Researcher: The target is a bacterial GAF domain-containing protein.

Target sequence: MQRARQALGAVKKDPAALAEFYEAVCRDIVENVGATRASVWTFSSLKDAITSDCLFDSRDGSVSRGVTLKEEDFGDYFAAIRHDLKIVAPDALTHPATSCFDEIYFTPLDIRSLLDHVVLVRDEPTMVLCCEHCGEQKAWTDEHMAYLHQMASVLGMALKASQKVAA

Starting minibinder: MDKEHQEAAETILAIFEFLLDKVKEVREKASGEEDKKIVFRLGIAVFERFFGLAEEYVADNDEAFNYALDRYEEIAKRRKN

This is the structural model for those sequences.
Amino acid sequence: MQRARQALGAVKKDPAALAEFYEAVCRDIVENVGATRASVWTFSSLKDAITSDCLFDSRDGSVSRGVTLKEEDFGDYFAAIRHDLKIVAPDALTHPATSCFDEIYFTPLDIRSLLDHVVLVRDEPTMVLCCEHCGEQKAWTDEHMAYLHQMASVLGMALKASQKVAA
Amino acid sequence: MDKEHQEAAETILAIFEFLLDKVKEVREKASGEEDKKIVFRLGIAVFERFFGLAEEYVADNDEAFNYALDRYEEIAKRRKN
Repeated sequence: MQRARQALGAVKKDPAALAEFYEAVCRDIVENVGATRASVWTFSSLKDAITSDCLFDSRDGSVSRGVTLKEEDFGDYFAAIRHDLKIVAPDALTHPATSCFDEIYFTPLDIRSLLDHVVLVRDEPTMVLCCEHCGEQKAWTDEHMAYLHQMASVLGMALKASQKVAA
Repeated sequence: MDKEHQEAAETILAIFEFLLDKVKEVREKASGEEDKKIVFRLGIAVFERFFGLAEEYVADNDEAFNYALDRYEEIAKRRKN
């Protein structure tokens, strides 16, 4: 998580640096977990939608944002992620929480495995860290889960710091 | 990094190096899947307590905070082997 920790200092000085910080988080997840894709998403105030703030795909090096996923379309996912605060889906196409994404999201991008972790700020679900593996299934290890948990802690701190600097 | 933040970081690191030594001892005695799950959760709990103290006492100095996190990661990594 070296990129993310280096970018954290900039966020403490200027909340506009959050975009660069989110990209650093995504790139560090891809590199250290060995996943194909990584993304960070913000919960709506009612916790019934998430919107991507950064999505990095290592296959083409693309960085994007602004995709919104709603509970009205993906109810099983939102029920699981709010209740369990993480989703470990080595078979994302059949996992009860994630199979709802199959046709619209997973199949077009060849996503086979998903590992999601909620970021809490002051005990409130605020963001989701997502990593995805494409082409084949990936077994999620305890080390991968610990890495996402630690990155969620760093991200939660960055969000708190950005709130203190923002006027 | 100033002396006060450096001393705080080093004090916290010394406490958590001791705790990580104890986690390693438990891991070496672990013999089944349930024992391994307990060791994993214990390692997570130790990190959370370290991170909370570093955030509270060190994190207003960026250099000291990054030093504390780098040192913790190094200490923890050496104890996985």

Modeller: Every structure here, and every gain, loss or tie in binding, is computed rather than measured.

Researcher: Is the binder substitution F51V expected to increase affinity?

Modeller: No, a decrease is expected. Phe51, on binder helix 2, rests against the target's Ser153, Val154 and Met157. The valine mutant has no reliable pose, perhaps because valine is too short to span that patch. The start remains the working design.

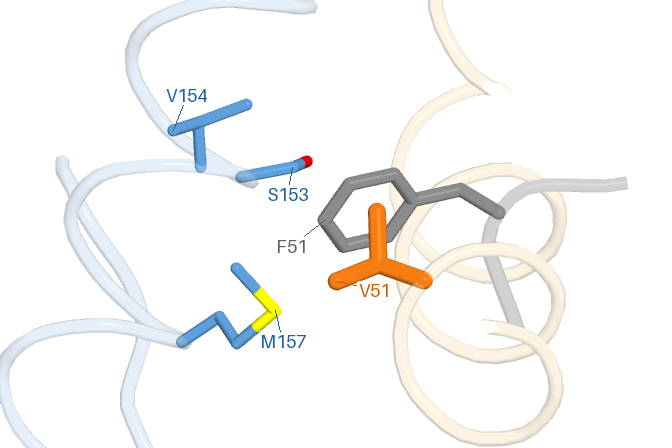
F51V beside target Ser153, Val154 and Met157, with the old side chain gray, the new one orange and target residues blue. These views use one predicted model apiece and draw its polar contacts as dashes; only those that persist from model to model count as bonds in the text.

Researcher: If the F40L mutant were built, would it beat the working design?

Modeller: Probably not; it is predicted to fall short. Phe40, on binder helix 2, leans on target Asp142. With leucine the binder's placement is uncertain, so a need for the broad ring is only an inference.

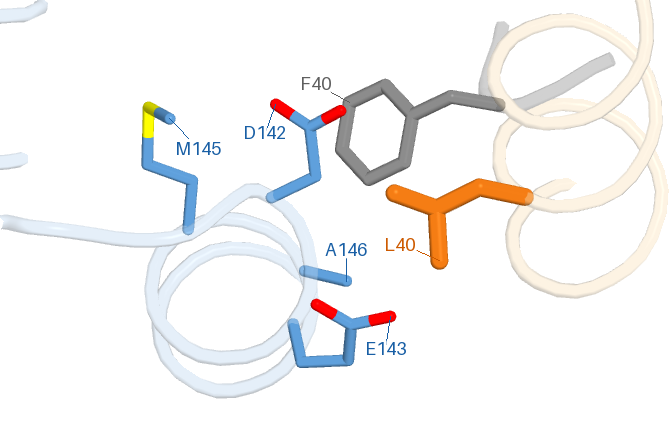
F40L with target Asp142, Glu143, Met145 and Ala146.

Researcher: Is E55D something I'd regret ordering?

Modeller: Probably; predicted binding gets worse. Glu55, on binder helix 2, lies against target Met157 and forms a salt bridge with target Lys160. Aspartate keeps the charge but is one carbon shorter and may not reach, though there is no dependable pose to check.

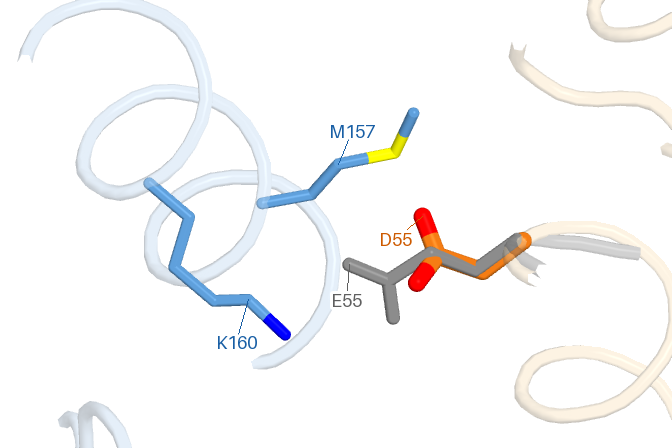
E55D laid onto the earlier design's pose, near target Met157 and Lys160.

Researcher: True or false: with E48D, the binder no longer binds as well as the working design.

Modeller: False; it is predicted to bind far better. Both acids, on binder helix 2, touch and hydrogen-bond to target His149, and binder Phe47 now meets that histidine too. The shorter side chain may let the helix settle closer while keeping the bond. E48D enters the working design.

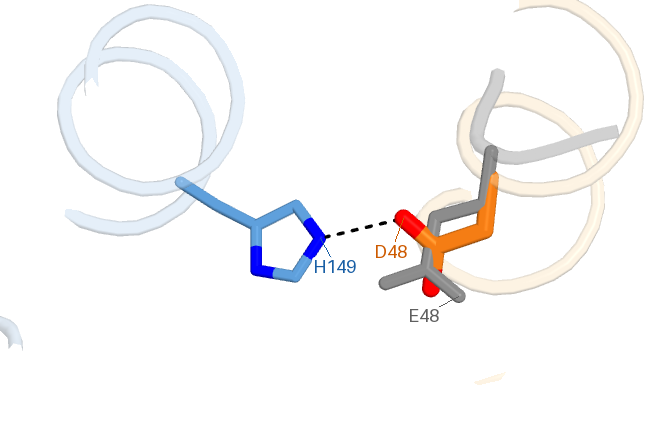
E48D next to target His149.

Researcher: Is E55Q an improvement or a regression?

Modeller: A predicted regression. Glutamine keeps the contact with target Met157 but loses the salt bridge to Lys160, and a new contact between binder Phe40 and target Met145 does not compensate. Glutamine matches glutamate in length, which suggests the charge matters.

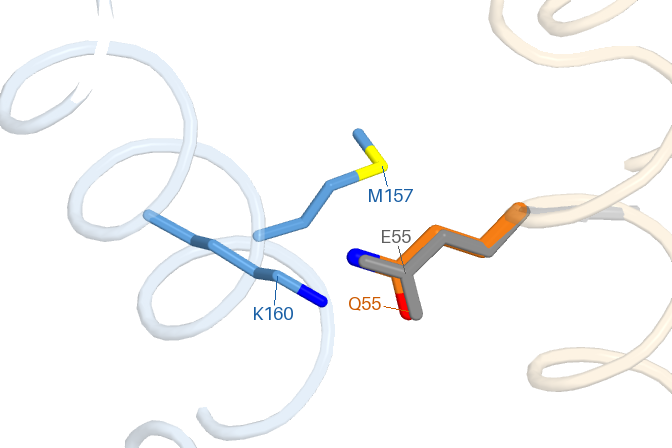
E55Q with target Met157 and Lys160.

Researcher: After D48Q, does binding go down?

Modeller: Yes, steeply, in the prediction. Binder Asp48 hydrogen-bonds to target His149, whereas the glutamine mutant cannot be placed with confidence. Glutamine restores glutamate's length and removes the charge, and both may hurt.

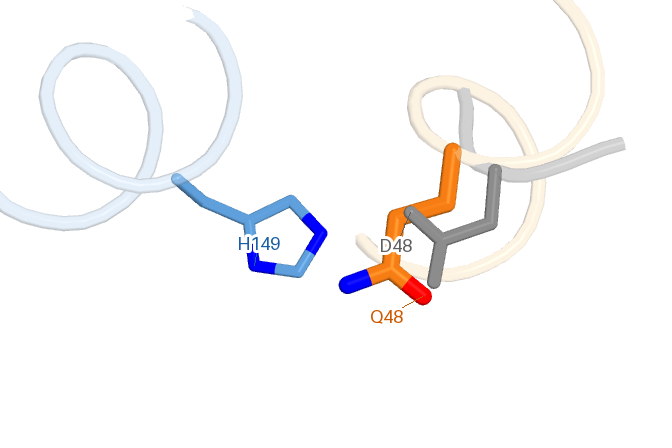
D48Q laid onto the earlier design's pose, near target His149.

Researcher: Is F51M expected to raise affinity?

Modeller: No, it is expected to lower it. Methionine still meets target Met157 but gives up the ring's contacts with Ser153 and Val154. A flexible hydrophobic chain seems to cover this surface less well than a flat ring.

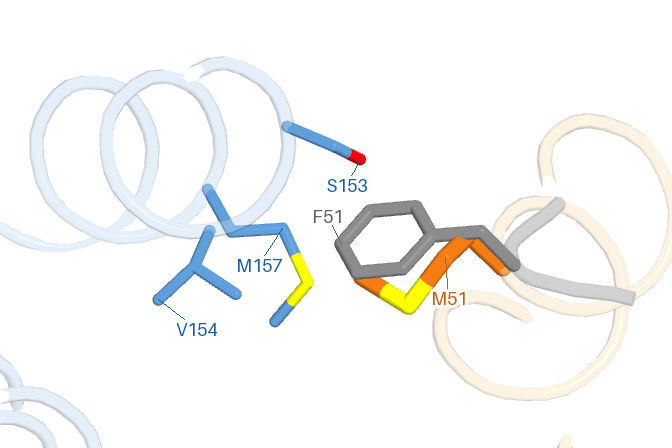
F51M beside target Ser153, Val154 and Met157.

Researcher: Would F51V, now made alongside binder Asp48, beat the working design?

Modeller: Probably not; it is predicted to fall far short. Once more valine yields no trustworthy pose, so Asp48 apparently cannot make up for removing the ring from target Ser153, Val154 and Met157.

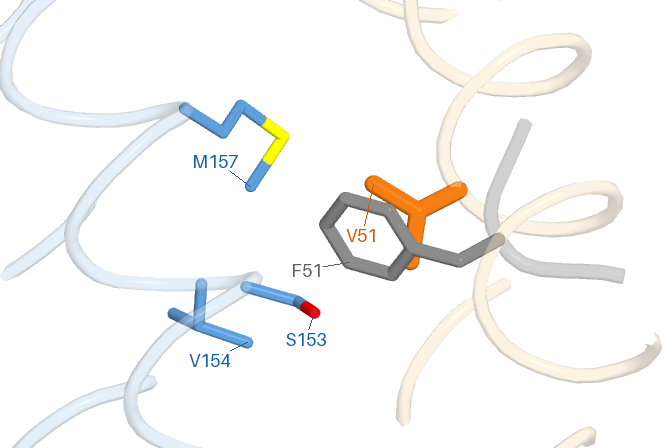
F51V with target Ser153, Val154 and Met157.

Researcher: Would I regret ordering E73V?

Modeller: Not really; predicted binding is about the same. Glu73, on binder helix 3, forms a salt bridge with target Arg5 in the starting design but only grazes it in the working design, so there is probably little to lose. Valine just brushes target Gln150, while binder Phe40 and Asn66 pick up target Met145 and Arg5, respectively. Glu73 stays.

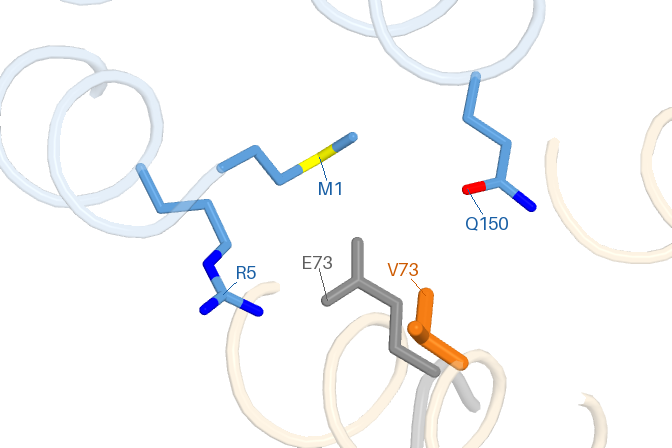
E73V with target Met1, Arg5 and Gln150.

Researcher: True or false: F16I leaves the binder weaker than the working design.

Modeller: False; modelled binding improves. Neither residue at this site on binder helix 1 keeps a steady contact with the target, so direct contacts don't explain the gain. Elsewhere, binder Phe40 gains target Met145, and binder Asn66 gains hydrogen bonds to target Arg5, including through the backbone. Repacking within the binder may adjust how its helices present these residues. F16I joins E48D in the working design.

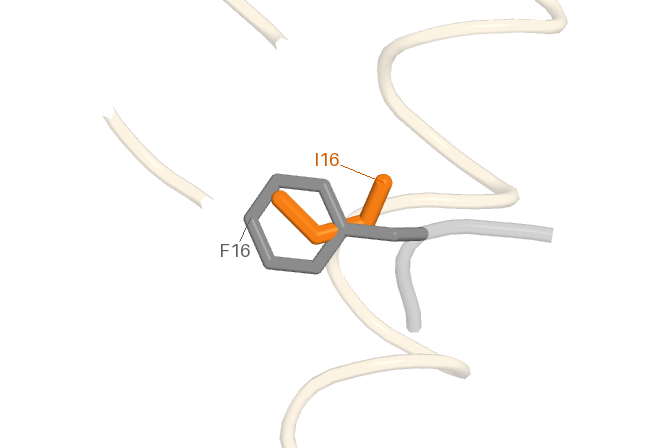
F16I, with no target residue close enough to be drawn.

Researcher: On this background, is F51M an improvement or a regression?

Modeller: A large predicted regression. Methionine reaches target Ser153 and Met157 this time but still misses Val154, and binder Phe40 loses target Met145. The ring may help seat the whole of helix 2.

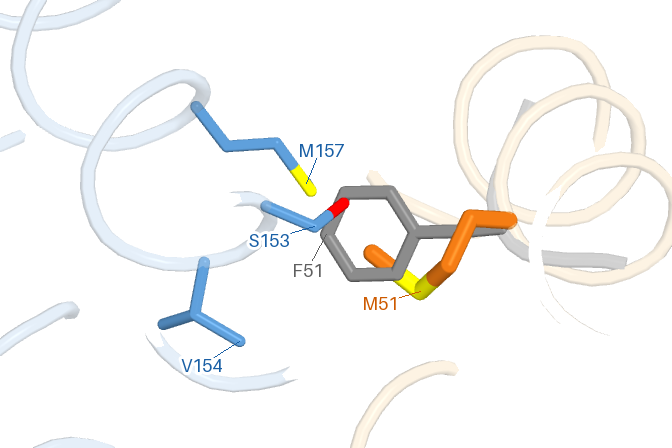
F51M near target Ser153, Val154 and Met157.

Researcher: Does binding drop after E55V?

Modeller: Yes, computed binding drops sharply, and no convincing pose emerges. Valine has no charge to pair with target Lys160 and less reach toward Met157 than glutamate. Its branching next to the backbone also tends to suit helices less well.

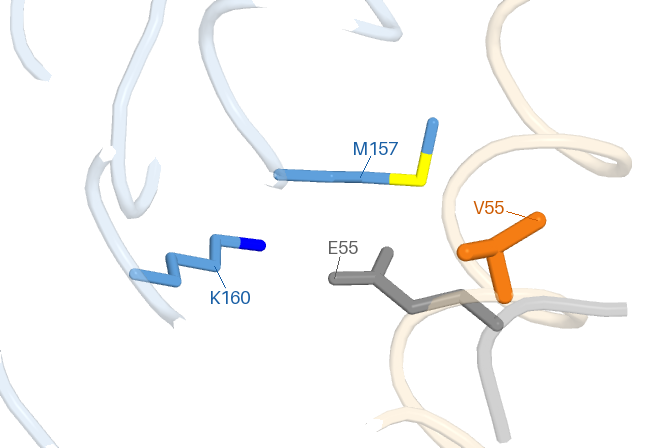
E55V beside target Met157 and Lys160.

Researcher: Should I expect higher affinity from F65L?

Modeller: No, a large decrease is expected. Phe65, on binder helix 3, sits against target Met157, and aromatic rings pair well with methionine's sulfur. Leucine may leave a gap there, although the mutant's pose is too uncertain to tell.

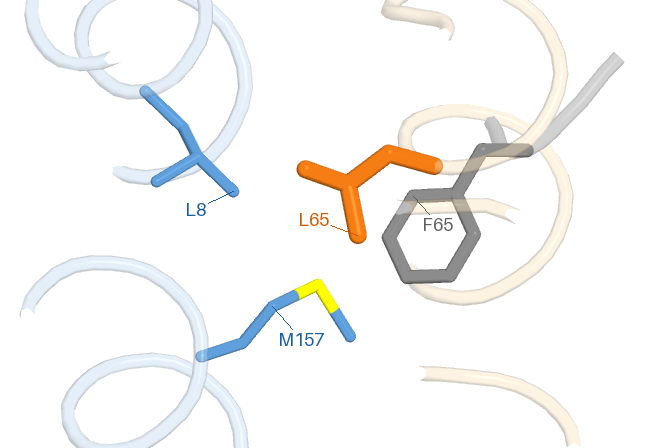
F65L with target Leu8 and Met157.

Researcher: Assuming F47W were built, would it outdo the working design?

Modeller: Most likely, yes; predicted binding improves. Phe47, on binder helix 2, touches target His149, Gln150 and Ser153. Tryptophan lets go of His149, keeps the others and adds a hydrogen bond to Ser153. Its ring NH offers a donor that phenylalanine lacks, which plausibly suits this polar patch. F47W is carried forward.

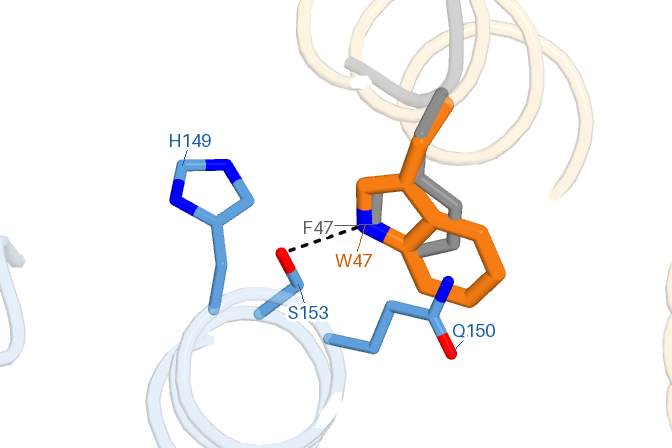
F47W beside target His149, Gln150 and Ser153.

Researcher: Is A59S an order I'd regret?

Modeller: Not really; modelled binding is essentially unchanged. Ala59, in the loop between binder helices 2 and 3, makes a backbone hydrogen bond with target Lys12. Serine keeps that bond, and its hydroxyl finds no new target partner. Ala59 stays.

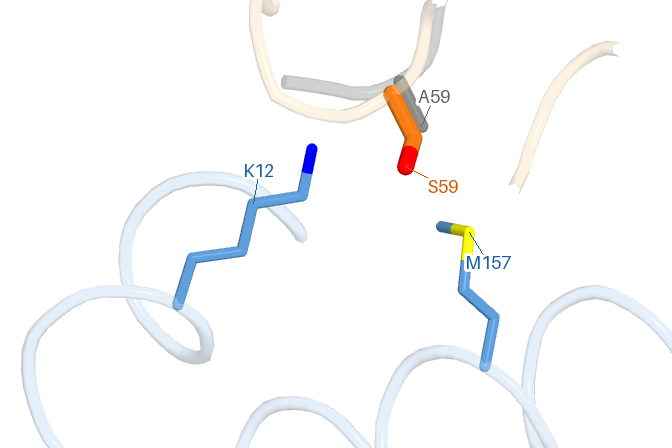
A59S with target Lys12 and Met157.

Researcher: True or false: the F65I mutant binds less well than the working design.

Modeller: True, and the predicted loss is large. Binder Phe65 contacts target Met157, but isoleucine, like leucine, gives no credible pose. Being hydrophobic appears insufficient here without the ring's size or shape.

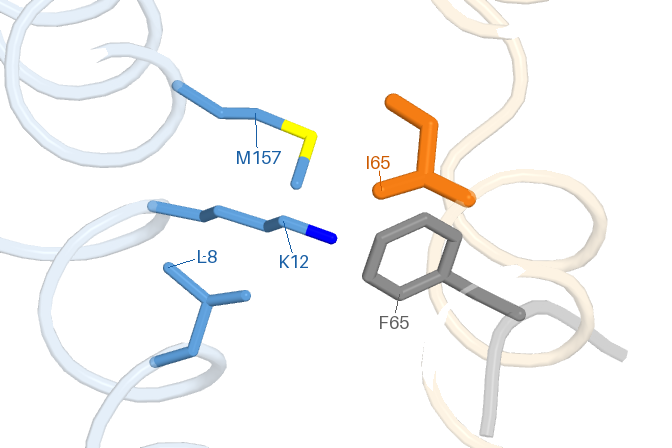
F65I near target Leu8, Lys12 and Met157.

Researcher: Does A59Q count as an improvement or a regression?

Modeller: Neither; it is predicted to perform on par. Glutamine keeps the backbone hydrogen bond with target Lys12 and also touches target Met157, to no evident benefit. As with serine, the backbone seems to matter more than the side chain, and alanine is retained.

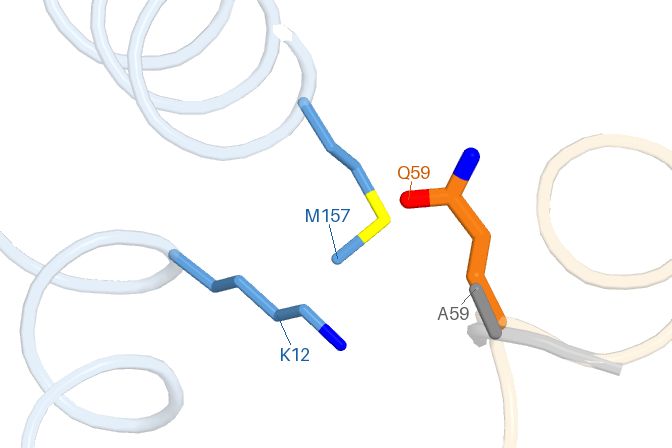
A59Q beside target Lys12 and Met157.

Researcher: Which design ranks best overall?

Modeller: The one carrying F16I+F47W+E48D. It is predicted to bind far better than the start, and its interface is modelled with confidence.

Its sequence: MDKEHQEAAETILAIIEFLLDKVKEVREKASGEEDKKIVFRLGIAVWDRFFGLAEEYVADNDEAFNYALDRYEEIAKRRKN

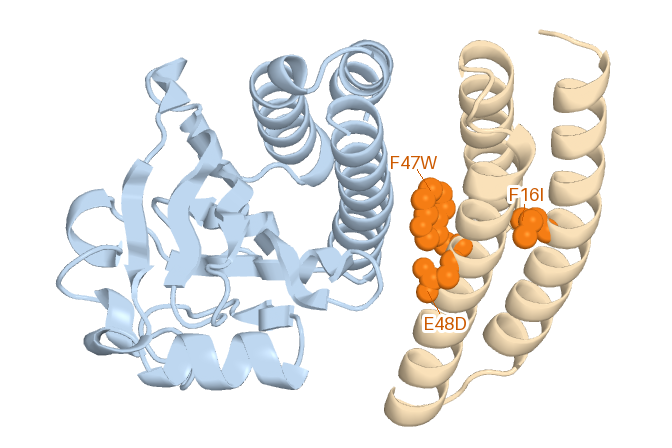
The whole final complex, with the target pale blue, the binder pale orange and the side chains of F16I+F47W+E48D as orange spheres.

Researcher: What does this target want from a binder?

Modeller: The predictions favor aromatic rings laid against its helices, with well-placed polar partners alongside. Binder Phe51 covers target Ser153, Val154 and Met157, binder Phe65 also meets Met157, and binder Phe40 rests on target Asp142, Met145 and Ala146. At binder position 47 they prefer tryptophan, which both packs and hydrogen-bonds to target Ser153.

They also favor acids of particular lengths: a short aspartate at binder position 48 for target His149, and a longer glutamate at 55 for target Lys160. Away from the interface, isoleucine is preferred to phenylalanine at binder position 16.

In the final model, binder Ile44 lies against target Ala146 and His149, binder Asp62 pairs with target Lys12, and binder Asn66, Leu69 and Asp70 engage target Arg5, though no mutant tests these. Binder positions 59 and 73 tolerate the substitutions tried. The predictions argue against replacing the rings at 40, 51 or 65 with smaller aliphatic side chains, lengthening the side chain at 48, and shortening or neutralizing the acid at 55.